The target was an ABM domain-containing protein from Pseudomonadota, possibly one domain of a longer chain. Its binding site combined a helical stretch, rich in charged and aromatic residues, with a neighbouring loop and strand.

Target sequence: MIHEIAQITIKPGMEAQFEAGVAQAKPLFLRARGCHGLNLQRSIEEPSRYTLVVAWETVEDHMVHFRESDDFQTWRKLVGDCFVAPPQVHHVNTVI

The binder was an antibody Fv, which started as: VH: QVQLQESGPGLVKPSETLSLTCTVSGGFISNQPWSWIRQPPGKGLEWIGYIFLGEITRYNPSLKSRVTISVDTSKKQFSLKLSSVTAADTAVYYCARLQWFFFDDAFDIWGQGTMVTVSS VL: QSALTQPASVSGSPGQSITISCTGTSSDIGGYGAVSWYQQHPGKAPKFMIYDVRRRPSGVSNRFSGSKSGNTASLTISGLQAEDEADYYCSSATSKGIFAFGGGTKLTVL

HC and LC mark the binder's heavy and light chains, and residues without a chain label belong to the target. Numbering runs sequentially along each chain. All structures and outcomes here came from computation, with nothing measured.

## Design 1: HC Arg58Pro

HC Arg58Pro replaced a CDR-H2 arginine that formed a salt bridge with Glu68. With proline there, the binder was predicted to grip the target far worse than the parent sequence, meaning the best design so far.

The complex could not be modelled reliably. Proline removed the charge and may also have distorted the backbone.

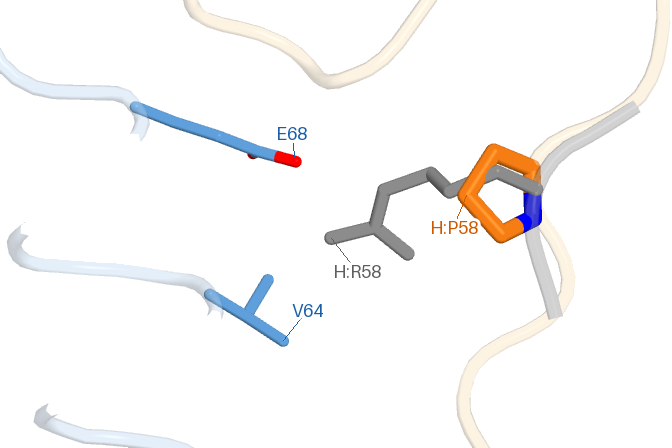
HC Arg58Pro is overlaid on the parent's pose near Val64 and Glu68, with the old side chain gray, the new one orange and target residues blue. Only one of the repeated predictions is pictured each time, with dashes for its possible hydrogen bonds; the discussion ignores those that don't recur across predictions.

## Design 2: HC Leu53Ile, HC Asp105His, LC Tyr51Phe

These mutations changed HC Leu53, which rested on Val59, HC Asp105, which paired with Arg67, and LC Tyr51, which lay against Pro86. The variant's predicted affinity came out behind that of the parent sequence.

HC Ile53 and LC Phe51 kept the same partners, while HC His105 only grazed Arg67. The lost salt bridge was the likeliest cost, although that mutation was not tested alone.

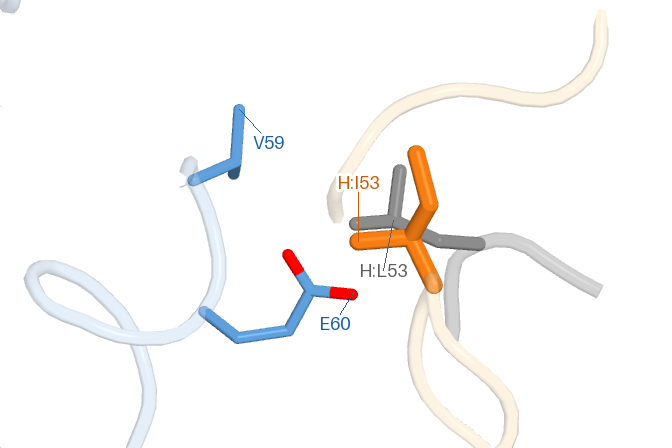
HC Leu53Ile is shown beside Val59 and Glu60.

## Design 3: HC Phe103Leu, HC Asp104Val, HC Asp105Tyr

In CDR-H3, HC Phe103 had covered Phe72, Trp75, Arg76, Val79, Gly80 and Phe83, while HC Asp104 brushed Arg67 and HC Asp105 bridged to it. Replacing all three was expected to make binding far looser.

The pose shifted. HC Leu103 reached only Arg76, Gly80 and Phe83, HC Val104 met Pro86, and HC Tyr105 leaned on Arg67. Reduced hydrophobic coverage and the missing charge pair may both have contributed.

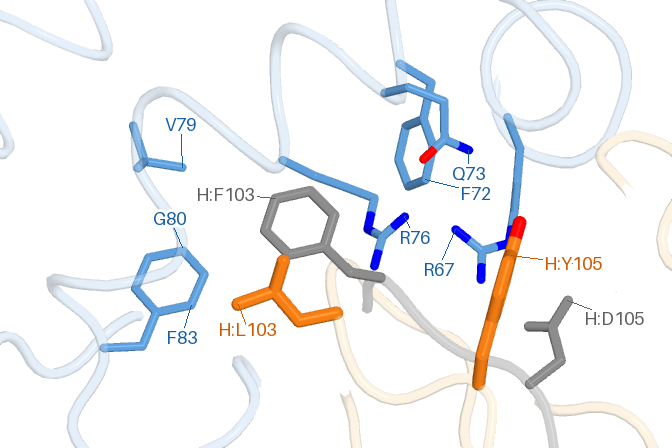
HC Phe103Leu and HC Asp105Tyr are shown with Arg67, Phe72, Arg76, Gly80 and Phe83.

## Design 4: HC Arg58Ser

HC Arg58Ser put a small polar residue in place of Glu68's salt-bridge partner. The binder was now predicted to bind less readily than the parent sequence.

Serine made no lasting contact with the target. Because it lacks proline's backbone restrictions, this result suggested that the long, positive side chain itself mattered.

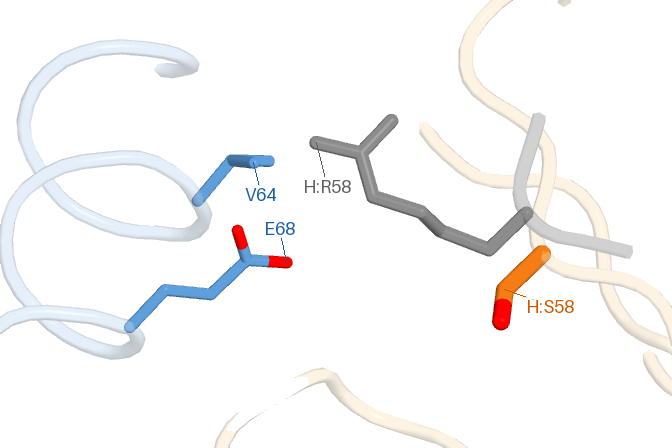
HC Arg58Ser is shown near Val64 and Glu68.

## Design 5: LC Gly97Arg

LC Gly97Arg added a long side chain in CDR-L3, where glycine had scarcely reached Glu68. With it in place, modelled binding was stronger, and this design became the parent sequence.

LC Arg97 formed a salt bridge with Glu68, hydrogen-bonded to the Met63 backbone and lay along Arg67 and Glu68. These gains apparently outweighed the nearby positive charge of Arg67 and the loss of that residue's contacts with HC Trp100 and HC Phe102.

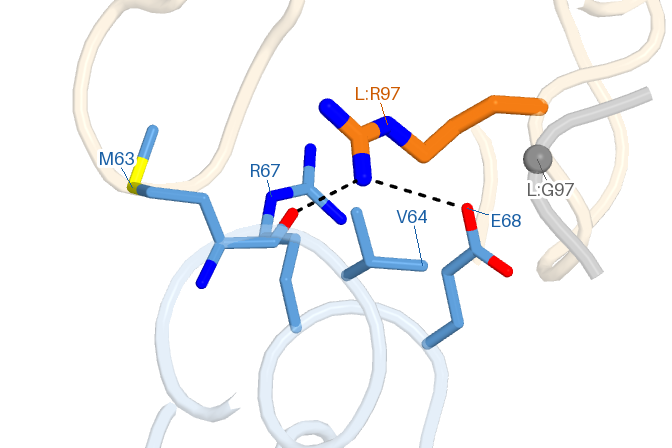
LC Gly97Arg is shown with Met63, Val64, Arg67 and Glu68.

## Design 6: HC Tyr50Phe

HC Tyr50Phe removed a hydroxyl from a CDR-H2 residue with no consistent target contact. Predicted affinity stood about level with that of the parent sequence, which was retained.

Phenylalanine did not engage the target either, so the hydroxyl probably mattered little to the interface.

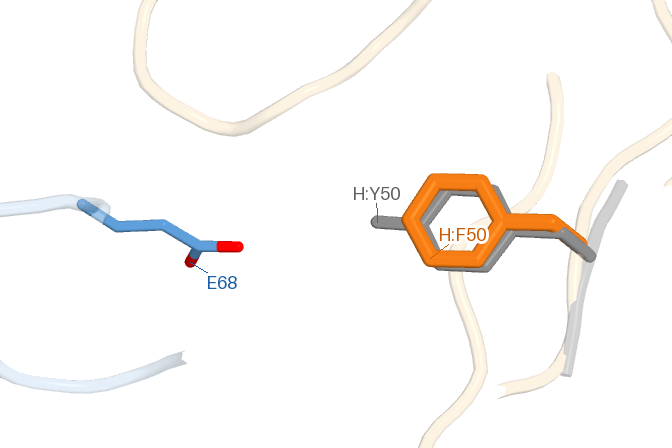
HC Tyr50Phe is shown with Glu68.

## Design 7: HC Arg58Lys, HC Trp100Asp, HC Phe102Ile

Before these mutations, HC Arg58 paired with Glu68, HC Trp100 rested on Met63, and HC Phe102 touched Trp75, Phe83, Pro87 and Val89. With all three changed, the binder was predicted to grip the target better, and it became the parent sequence.

HC Lys58 preserved the salt bridge as the pose shifted. HC Asp100 lay along Pro87, Gln88 and Val89, hydrogen-bonding to the Val89 backbone. HC Ile102 nestled among Phe72, Trp75, Arg76, Phe83 and Pro87, with a backbone hydrogen bond to Arg76. Nearby, HC Phe101 gained Val89 and HC Phe103 gained Pro86. Smaller side chains may have let CDR-H3 settle differently, but no single mutation could be credited.

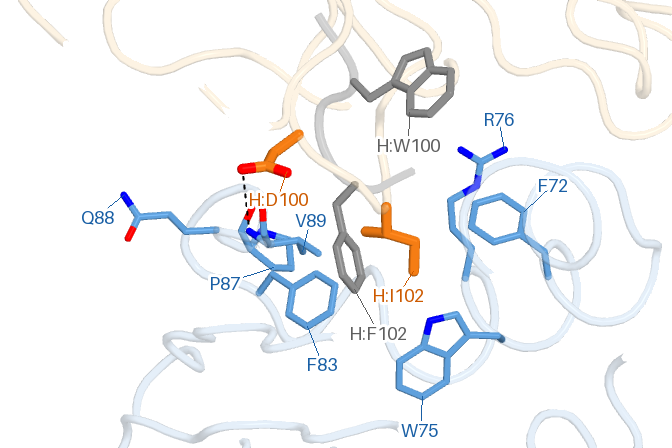
HC Phe102Ile and HC Trp100Asp are shown with Phe72, Trp75, Arg76, Phe83, Pro87, Gln88 and Val89.

## Design 8: HC Phe52Tyr, LC Tyr32Asp, LC Asp52Tyr

HC Phe52 had contacted Met63 and His91, LC Tyr32 had rested on Gln73, and LC Asp52 by now only skimmed Arg76. The triple variant's computed affinity came out ahead, and its mutations were carried forward.

HC Tyr52 kept the same partners, LC Asp32 formed a salt bridge with Lys77, and LC Tyr52 covered Arg76 and Gly80. LC Arg55 gained a hydrogen bond to the Phe83 backbone, although it approached the like-charged Lys11, and both it and LC Arg54 lost salt bridges to Asp81. The new light-chain contacts plausibly outweighed those costs.

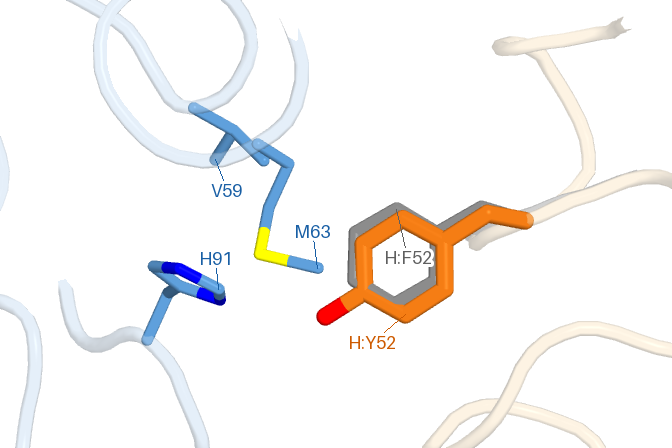
HC Phe52Tyr is shown with Val59, Met63 and His91.

## Design 9: HC Phe103Ile, HC Asp105Ser, LC Ser95Leu

In the new parent sequence, HC Phe103 touched Arg76, Gly80, Phe83, Pro86 and Pro87, HC Asp105 bridged Arg67 and Arg76, and LC Ser95 grazed Glu68. Mutating them together gave far looser predicted binding.

HC Ile103 lost Arg76 and Pro87, HC Ser105 offered only a hydrogen bond to Arg67, and HC Asp100 left the strand for Arg67. New contacts from LC Leu95 to Glu68 and Gln73 seemingly could not offset the disruption in CDR-H3.

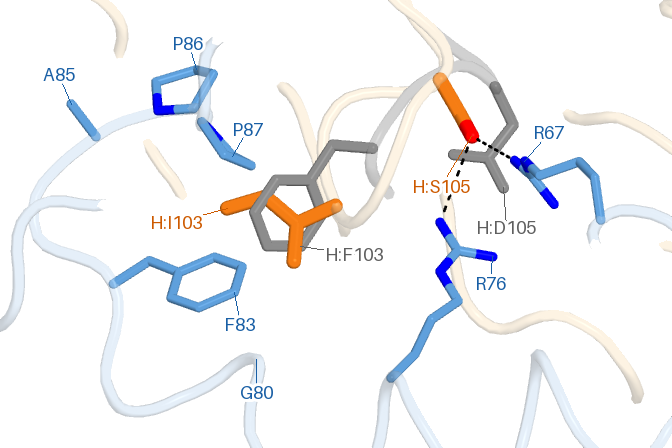
HC Phe103Ile and HC Asp105Ser are shown with Arg67, Arg76, Gly80, Phe83 and Pro86.

## Design 10: HC Ile102Leu, LC Asp32Ile, LC Tyr51Trp

HC Ile102 had occupied the hydrophobic patch around Trp75, LC Asp32 had paired with Lys77, and LC Tyr51 had touched Pro86. After these mutations, the binder was expected to bind much less readily.

In a shifted pose, HC Leu102 retained only Phe83 and Pro87. LC Ile32 contacted Gln73, Arg76 and Lys77 without a salt bridge, while LC Trp51 stayed on Pro86. Leucine's different branching may have fitted poorly, compounding the lost charge.

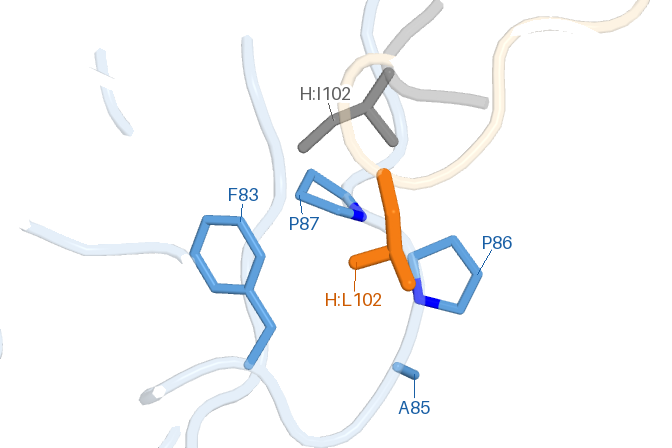
HC Ile102Leu is shown near Phe83, Ala85, Pro86 and Pro87, with the parent overlaid on the new pose.

## Design 11: HC Tyr52Asp, LC Asp32Ser, LC Ser95Val

This design altered HC Tyr52, which lay on Met63 and His91, LC Asp32, the partner of Lys77, and LC Ser95, at the edge of Glu68. With these mutations in place, modelled binding was far weaker than for the parent sequence.

The binder moved, leaving HC Asp52 hardly touching Met63 and LC Ser32 just brushing Gln73, though LC Val95 met Glu68 and Ser69. Giving up both an aromatic contact and a salt bridge was the probable cause.

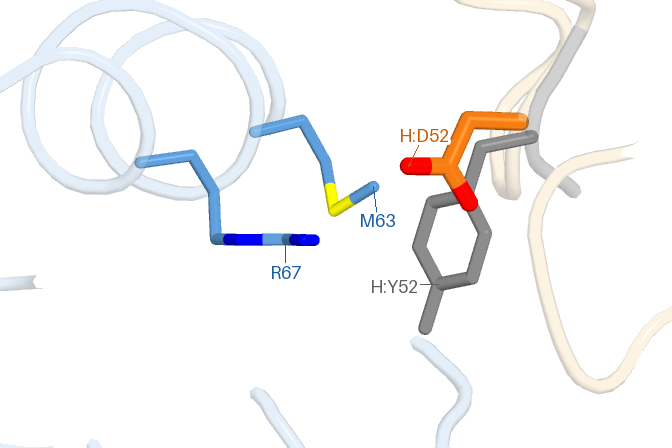
HC Tyr52Asp is shown near Met63 and Arg67, with the parent overlaid on the new pose.

## Design 12: HC Ile56Tyr, HC Ile102Trp, LC Arg55Ser

HC Ile56 had rested on Glu60, HC Ile102 had sat in the Trp75 patch, and LC Arg55 had hydrogen-bonded to the backbone of Gly80, Phe83 and Val84. Predicted affinity after these mutations stood far below that of the parent sequence.

HC Tyr56 added Val64, and HC Trp102 reached as far as Ala6, Ile8 and Leu52. However, the pose changed, HC Asp100 lost Pro87 and Gln88, and LC Ser55 found no stable partner. The bulky tryptophan may have displaced its loop while serine released a useful anchor.

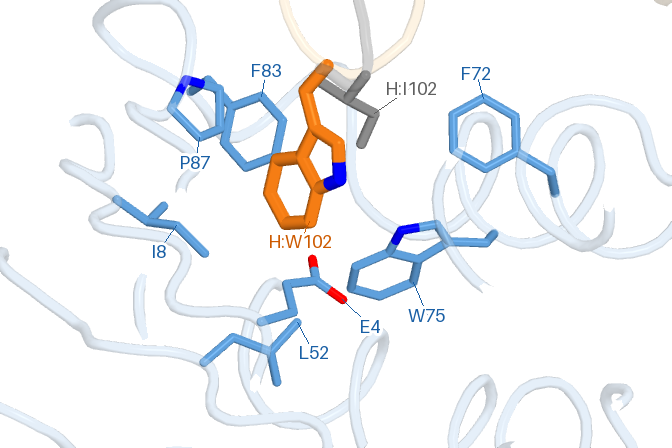
HC Ile102Trp is shown with Ile8, Leu52, Trp75, Phe83 and Pro87.

## Design 13: HC Phe101Leu, HC Phe103Ala, LC Asp32Gly

HC Phe101 had sat among His62, Met63, Phe66, Arg67, Phe72 and Val89, HC Phe103 had covered the surface around Phe83, and LC Asp32 had paired with Lys77. With all three made smaller, the binder was predicted to grip far worse.

No dependable pose emerged, so contacts could not explain the result. Removing two aromatic rings and a charge plausibly left too little to hold the binder in place.

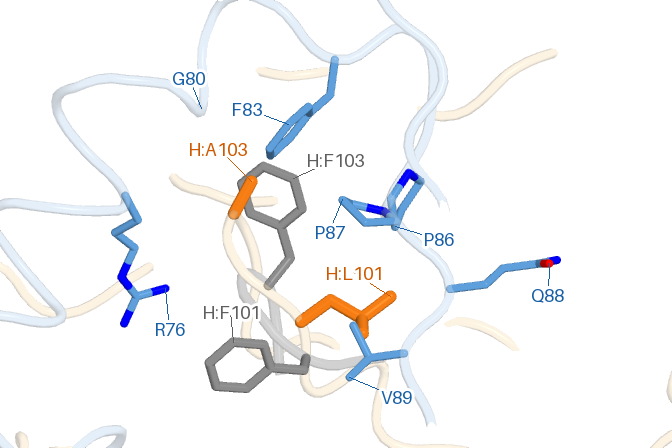
HC Phe101Leu and HC Phe103Ala are shown with Arg76, Phe83, Pro86, Pro87 and Val89.

## Design 14: HC Leu53Phe, LC Asp32Trp, LC Arg55His

Here the mutations replaced HC Leu53 on Val59, LC Asp32 opposite Lys77, and LC Arg55 along the backbone around Phe83. Set against the parent sequence, computed affinity came out far behind.

HC Phe53 added His91, LC Trp32 made a backbone hydrogen bond to Arg76, and LC His55 rested on Ala85 and Pro86. These contacts were probably a poor exchange for the Lys77 salt bridge and the hydrogen bonds of LC Arg55.

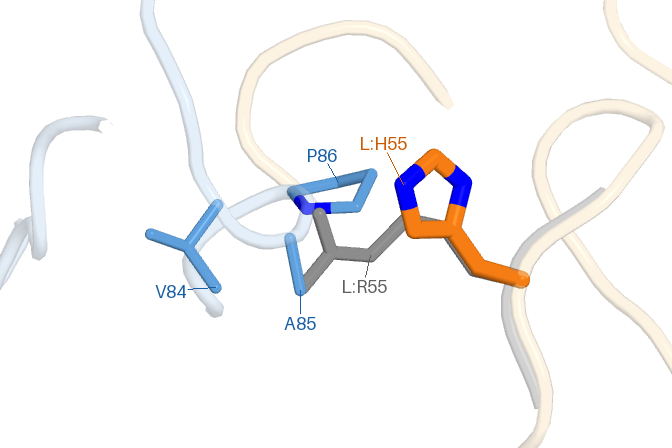
LC Arg55His is shown near Val84, Ala85 and Pro86, with the parent overlaid on the new pose.

## Design 15: HC Ile56Asn, HC Phe103Arg, LC Arg97Ile

HC Ile56 had touched Glu60, HC Phe103 had spanned the surface from Arg76 to Pro87, and LC Arg97 had lain against Arg67 and Glu68. The prediction for this combination was much looser binding than for the parent sequence.

The binder's placement was too uncertain to assign contacts. One possible problem was that HC Arg103 brought a positive charge to a largely nonpolar patch beside Arg76.

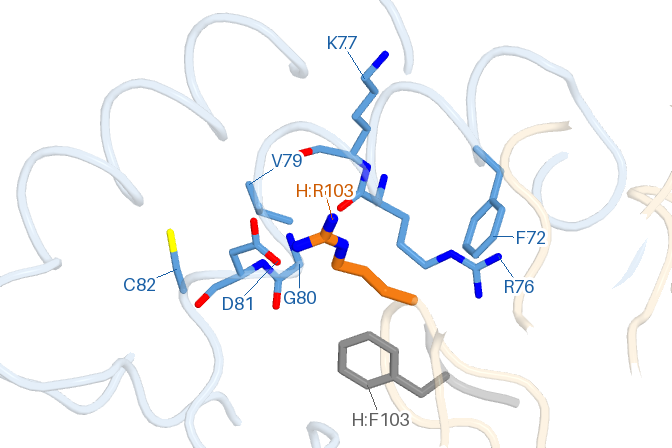
HC Phe103Arg is overlaid on the parent's pose near Phe72, Arg76, Lys77, Val79 and Gly80.

## Design 16: HC Phe101Ile, LC Ala34Val, LC Tyr52Arg

HC Phe101 had filled the space between Met63, Phe66, Phe72 and Val89, LC Ala34 had grazed Arg76, and LC Tyr52 had covered Arg76 and Gly80. Once mutated, the binder was predicted to bind far less readily.

HC Ile101 touched only Met63, apart from a backbone hydrogen bond to Arg67, and HC Asp100 lost its hold on the strand. LC Val34 met Arg76, while LC Arg52 hydrogen-bonded to the Gly80 backbone. Lost aromatic packing on either chain could have been responsible.

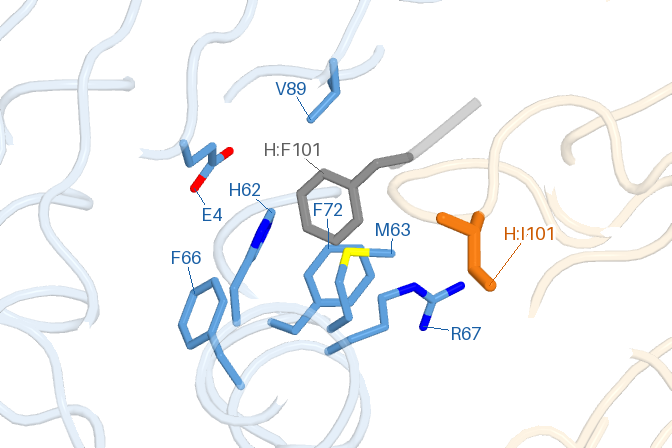
HC Phe101Ile is shown with His62, Met63, Phe66, Arg67, Phe72 and Val89.

## What the predictions favored

Design 8 was the best overall, with a confidently modelled interface and far better predicted binding than the start. It carried HC Phe52Tyr, HC Arg58Lys, HC Trp100Asp, HC Phe102Ile, LC Tyr32Asp, LC Asp52Tyr and LC Gly97Arg.

Final sequence: VH: QVQLQESGPGLVKPSETLSLTCTVSGGFISNQPWSWIRQPPGKGLEWIGYIYLGEITKYNPSLKSRVTISVDTSKKQFSLKLSSVTAADTAVYYCARLQDFIFDDAFDIWGQGTMVTVSS VL: QSALTQPASVSGSPGQSITISCTGTSSDIGGDGAVSWYQQHPGKAPKFMIYYVRRRPSGVSNRFSGSKSGNTASLTISGLQAEDEADYYCSSATSKRIFAFGGGTKLTVL

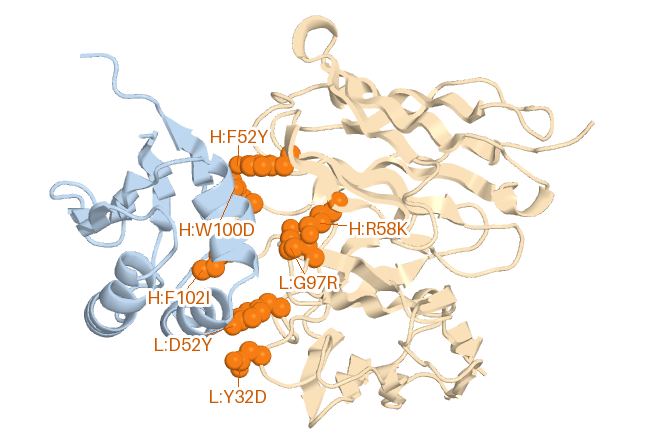
The final complex is shown with the target pale blue, the binder pale orange and side chains that differ from the start as orange spheres.

The predictions favored a hydrophobic CDR-H3 core, with HC Phe101 and HC Phe103 flanking a compact HC Ile102, and HC Asp100 holding the Val89 backbone. Aromatic HC Tyr52 and LC Tyr52 extended the packing, while LC Arg55 bonded to the backbone around Phe83.

Around that core, they favored complementary charges: acidic HC Asp104 and HC Asp105 facing Arg67, the latter also reaching Arg76, LC Asp32 facing Lys77, and long, basic residues at HC 58 and LC 97 beside Glu68. Only those last two preferences were isolated by single mutations. The combined mutations argued against removing the core's aromatic rings, reshaping or enlarging HC Ile102, and trading salt bridges or backbone hydrogen bonds for extra bulk.